# Editing a minibinder against a ubiquitin-like domain

The target is a eukaryotic ubiquitin-like domain-containing protein.

Target sequence: MMIKVKTLTGKETEIDFDPTDTIDRIKERIEEKEGIPPPQQRLIYLGKQLADDKTAREFNIEDGSVLHLVLALRGGI

Starting binder: SPGFTPEQRFIEVQVRNIFRQFKEGEISPEEVKMILEILMEDFDVLSFLLVFNIAFDDYKKVLSEKKIREVERAFREALERWRAAQ

Modelled complex:
């Protein structure tokens, strides 16, 4: 399965995922592609901020879903 | 903008990108509210308020009245949630 992750700058990145993946695992895959540490990532889907310990399935993330990525300076400090 | 701290410049980029994506229909009013809540929680709220007001005044020139009201509502609700969480 694949999701599209959009930043506020308009950059789009495709991420492979499994529905049983945690949001933290998805953030690790984003780090592998974009170099952004997971503590600095905030993911939003359908107006909900995604909690790290929940799965993609728990948020009803499906193949072709679009997630919004917001970067936070305080997340890693 | 001249005179902004590095944190204020980072906030400015985020806020102007919110307005652009909202104008283009890429994010909904609910998503605007959620992103504003994140920025208020993750950054100095006074710096955020200053930068947001400056950037929004600029963007009002290119937003429809409906979109202006939707941003104002999203901002008010995000601020209320931030205040309630203190």
């Amino acid at each position: 399965m694949m999701i599209k992750v959009k930043t506020l700058t308009g950059k789009e990145t495709e991420i492979d995922f499994d529905p049983t993946d945690t949001i933290d695992r998805i953030k690790e895959r984003i780090e592998e592609k974009e170099g952004i540490p997971p503590p600095q990532q905030r993911l939003i889907y359908l107006g909900k901020q995604l909690a790290d310990d929940k799965t993609a399935r728990e948020f009803n993330i499906e193949d072709g879903s679009v997630l919004h990525l917001v970067l936070a300076l305080r997340g890693g400090i | 903008s001249p005179g902004f701290t590095p944190e204020q410049r980072f906030i400015e980029v985020q806020v102007r990108n919110i307005f652009r994506q909202f104008k283009e229909g890429e994010i909904s009013p609910e998503e605007v509210k959620m992103i504003l809540e994140i920025l208020m929680e993750d950054f100095d709220v006074l710096s955020f308020l200053l930068v947001f007001n400056i950037a929004f005044d600029d963007y009002k020139k290119v937003l429809s009245e409906k979109k202006i009201r939707e941003v104002e509502r999203a901002f008010r609700e995000a601020l209320e949630r931030w205040r309630a969480a203190q």

The structures and binding effects described here, however plausible, are computed predictions rather than measurements.

1. E31T is predicted to bind far more tightly than the starting design, our first reference. In the binder's second helix, E31 only grazes the target's L46, G47 and H68, whereas threonine rests against H68. A short, uncharged side chain probably fits this spot better than a long acidic one. This variant becomes the reference.

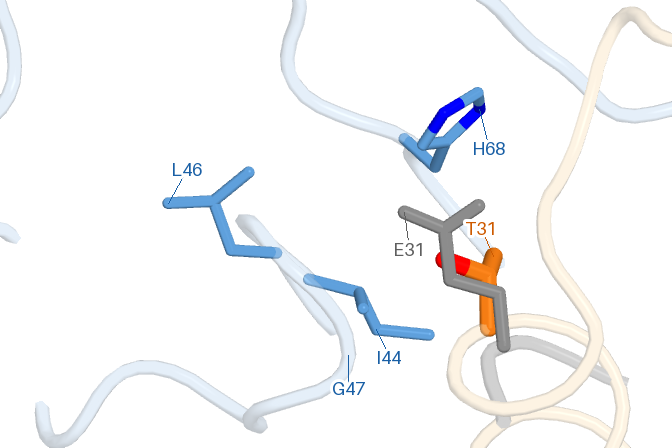
E31T beside target residues I44, L46, G47 and H68, with the old side chain gray, the new one orange and the target's residues blue. Each close-up shows one of several predicted models, with close polar atoms joined by dashes; the discussion ignores those that don't recur across predictions.

2. As a result of F10Y and M34H, predicted affinity drops sharply. F10, in the first helix, has no consistent contact in the reference, while M34, in the second, lies against the target's I44 and Q49. The variant cannot be placed reliably on the target. Polar histidine may cover I44 poorly, but the two edits cannot be judged separately. Neither is kept.

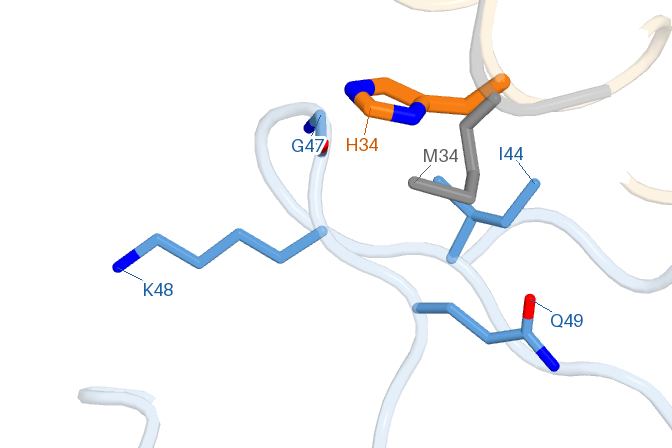
M34H with target residues I44, G47, K48 and Q49.

3. Carrying E30Y, the binder is expected to be much weaker than the reference. Glutamate and tyrosine alike only brush the target's G47 from the second helix, so the contacts do not explain the loss. E30 stays.

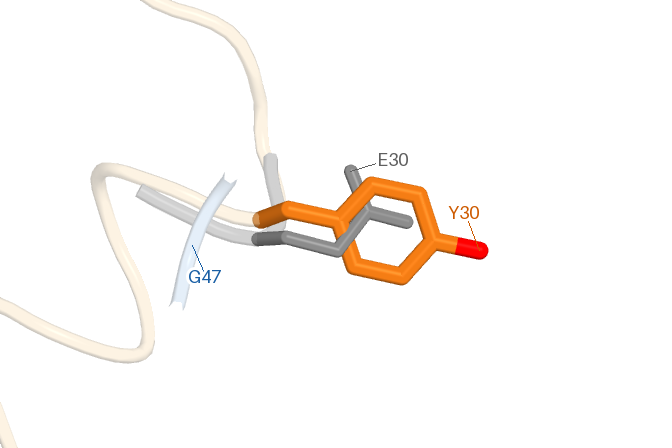
E30Y near the target's G47.

4. With R20A, affinity for the target is predicted to decrease. Arginine reaches from the first helix to hydrogen-bond with the backbone of the target's L8 and T9, which alanine cannot do. Losing those bonds probably outweighs a new contact between the binder's M34 and the target's G47. The reference keeps R20.

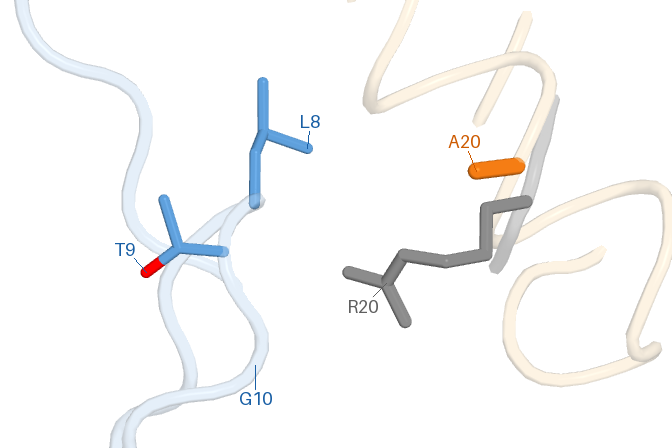
R20A with target residues L8, T9 and G10.

5. The variant with N17I and R20L is built from the reference, and is modelled as by far the weaker binder. In the reference, N17 sits against the target's L8 and R20 bonds to that loop's backbone. No trustworthy pose emerges for the variant. Two hydrophobic replacements may leave the loop short of polar partners, though neither edit's share is known. Both are dropped.

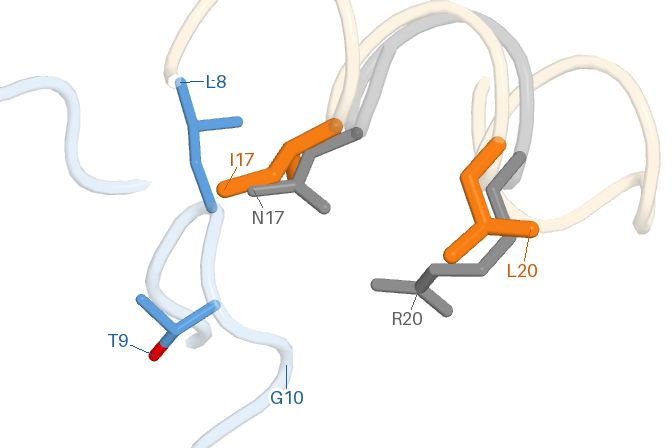
N17I and R20L with target residues L8, T9 and G10.

6. Upon F4Y, the complex is predicted to form about as readily as with the reference. Neither ring makes a lasting target contact from this binder loop. A backbone hydrogen bond between the binder's D42 and the target's R74 disappears at little apparent cost. The edit is not carried forward.

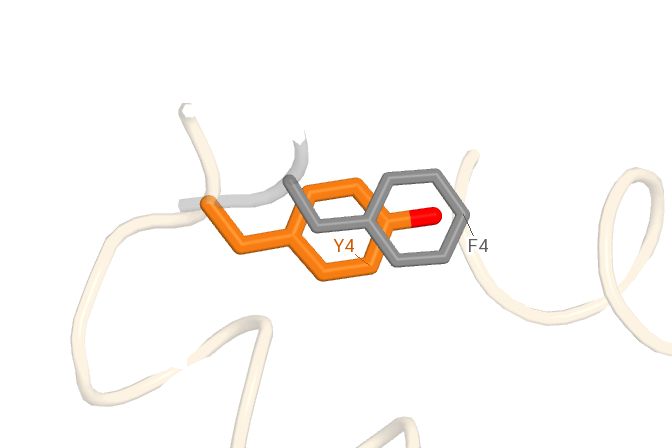
F4Y, with no target residue near enough to draw.

7. E41R gives a binder computed to be tighter than the reference. This second-helix position trades a backbone hydrogen bond with the target's R74 for a hydrogen bond to its Q49. The binder's M34 and I35 also gain contacts with the target's G47 and I44, respectively. Arginine's reach and hydrogen-bond donors plausibly suit Q49, and the extra packing may help. This is the new reference.

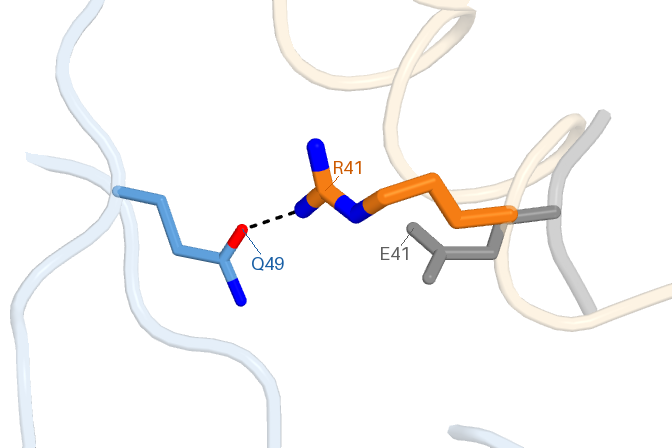
E41R with the target's Q49.

8. As a result of Q21M and M34E, predicted affinity decreases. In the first helix, M21 keeps glutamine's contact with the target's L8 but loses its hydrogen bonds to the T7 and L8 backbone. E34 still meets the target's I44 and G47, but no longer K48 or Q49. A charge against hydrophobic I44 could be costly, although this trial does not separate the edits. Neither is kept.

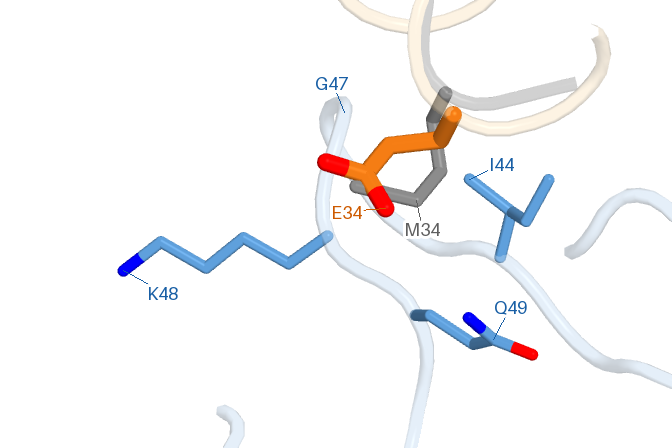
M34E with target residues I44, G47, K48 and Q49.

9. Carrying T31E and R41I, the binder is predicted to be far weaker than the reference. Position 31 slips back to a glancing contact with the target's H68, and I41 cannot hydrogen-bond to its Q49. The binder's M34 also loses the target's K48. The pair removes two earlier gains at once, which probably explains the drop. T31 and R41 remain.

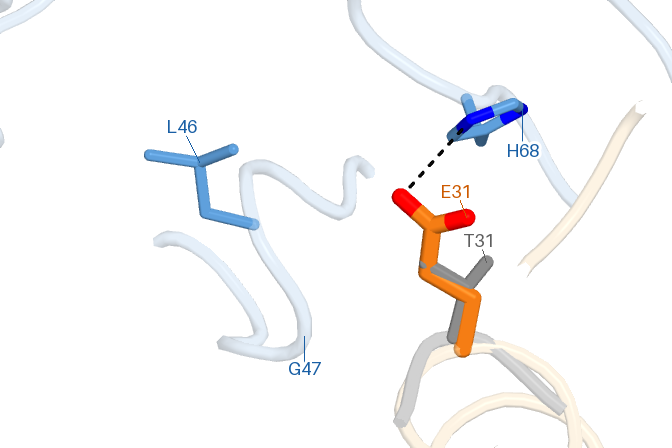
T31E with target residues L46, G47 and H68.

10. With Q14I, affinity is expected to fall steeply. Q14, in the first helix, lies against the target's L8. Isoleucine might seem a natural partner for leucine, yet the variant has no dependable binding pose. Its branched shape or lack of a polar tip may be responsible. Q14 stays.

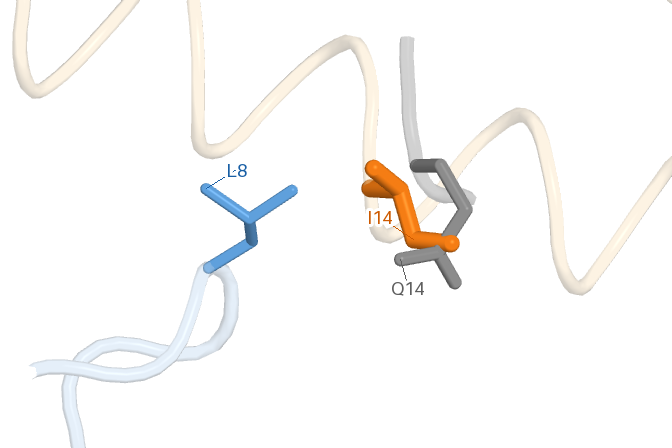
Q14I beside the target's L8.

11. Built from the reference, the variant with I18V and T31E is much the weaker binder in the prediction. Position 18, in the first helix, still touches the target's L8, and position 31 still touches its H68, while the binder's M34 loses the target's K48. These contacts explain little. Glutamate at 31 is a suspect given trial 1, but the smaller valine may contribute. Both edits are discarded.

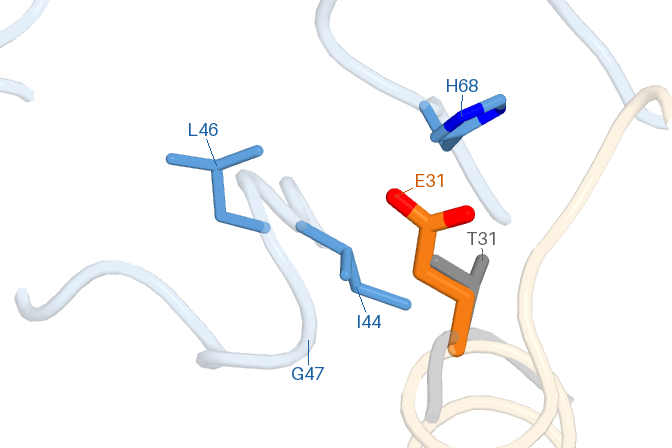
T31E with target residues I44, L46, G47 and H68.

12. Upon I18M, the complex is predicted to form far more readily. Methionine itself only skims the target's L8, where isoleucine packs against it. Elsewhere, the binder's V13 gains the target's T9, and Q14 meets the target's L71 and hydrogen-bonds to its backbone. Meanwhile, the binder's R20 loses its bond to the target's L8 backbone, and Q21 its bonds to T7 and L8. Flexible methionine may let the first helix settle into a better position overall. This variant becomes the reference.

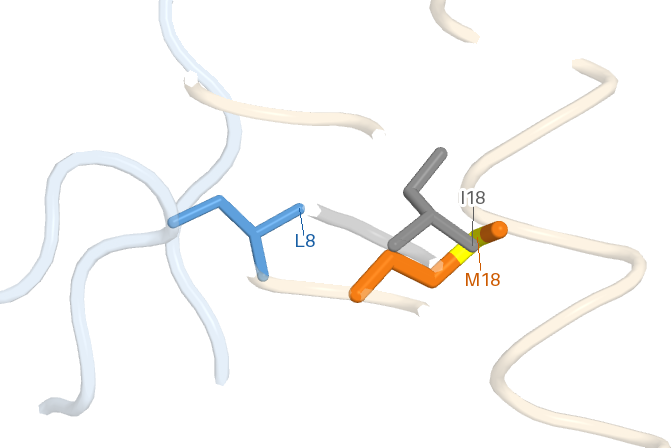
I18M beside the target's L8.

13. E30S leaves predicted binding about on par with the reference. Serine, like glutamate, scarcely reaches the target's G47. The charge at this position therefore seems dispensable, even though bulky tyrosine fares badly in trial 3. The reference retains E30.

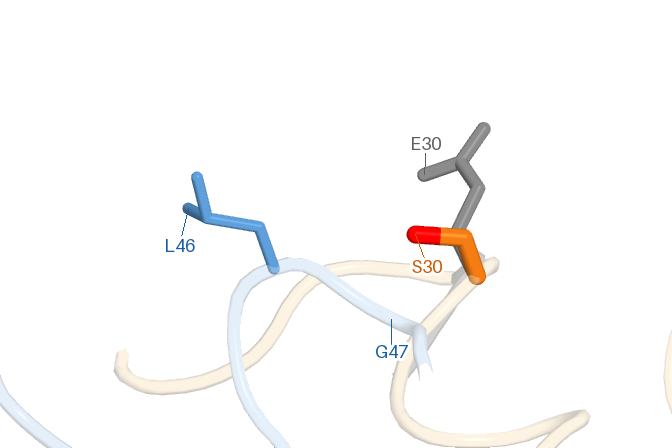
E30S with target residues L46 and G47.

14. As a result of Q14L, computed affinity falls a long way. Leucine keeps contact with the target's L8 but loses both the packing and the hydrogen bond at L71. The binder's V13, I27 and I35 also lose the target's T9, H68 and V70, respectively, although Q21 regains its bonds to the target's backbone. Together with trial 10, this suggests that glutamine's amide helps position the binder in a way hydrocarbon cannot. Q14 stays.

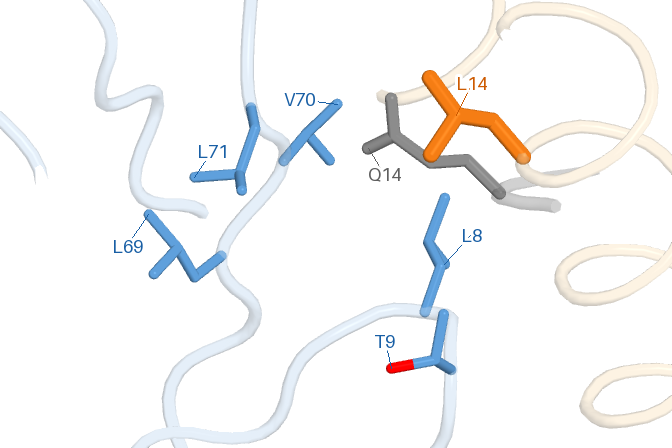
Q14L with target residues L8, T9, L69, V70 and L71.

15. Carrying F10L and Q21M, the binder is predicted to be stronger than the reference. F10 by now lies against the target's L71 and L73. Leucine keeps only L73, while the binder's F43 picks up L71. Q21 merely grazes the target, whereas M21 packs against its L8 and H68, and the binder's T31 gives up H68. Unlike in trial 8, Q21 has no hydrogen bonds to the target to lose, so methionine may add packing cheaply, though neither edit can take sole credit. Both are carried forward.

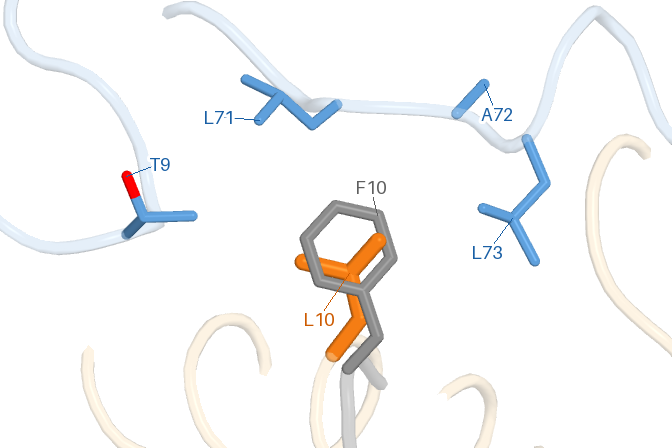
F10L with target residues T9, L71, A72 and L73.

16. With N17M, affinity is expected to stay about where it is. Asparagine both touches the target's L8 and hydrogen-bonds to its backbone, while methionine keeps only the packing. Extra hydrophobic surface may offset the missing bond. The reference keeps N17.

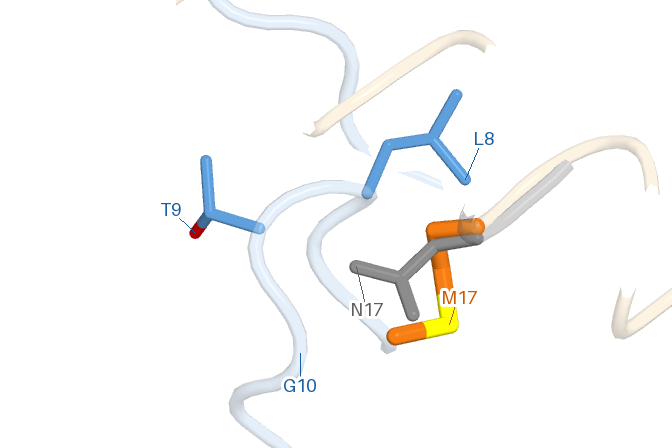
N17M with target residues L8, T9 and G10.

The best design overall comes from trial 15 and carries F10L, I18M, Q21M, E31T and E41R. It is predicted to bind far better than the start, with a confidently modelled interface.

Final binder: SPGFTPEQRLIEVQVRNMFRMFKEGEISPETVKMILEILMRDFDVLSFLLVFNIAFDDYKKVLSEKKIREVERAFREALERWRAAQ

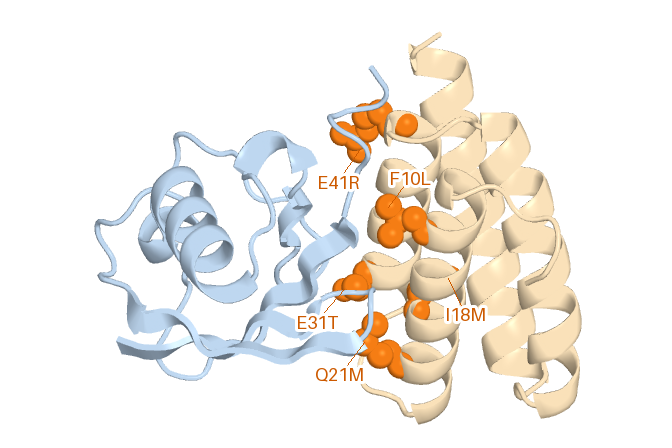
The final complex, with the target pale blue, the binder pale orange and side chains that differ from the start as orange spheres.

The predictions favor a binder that covers the target's L8, I44 and V70 with hydrophobic side chains, here M21, M34, I35, I38 and L39. The binder's L10 and F43 extend that cover over the target's L71 to L73. Methionine is favored over isoleucine at binder position 18, apparently for its effect on neighboring contacts.

Around that patch, the predictions favor well-placed polar groups. The binder's Q14, N17 and small, neutral T31 hydrogen-bond to the target's backbone at L71, L8 and G47, respectively, although position 17 also accepts methionine. The binder's R41 bonds to the target's Q49, while its E26 and D42 form salt bridges with the target's K6 and R42.

The binder edits to avoid are leucine or isoleucine at 14, glutamate at 31, tyrosine at 30 and alanine at 20. Histidine or glutamate at 34 also looks unfavorable, though each appears only alongside another edit.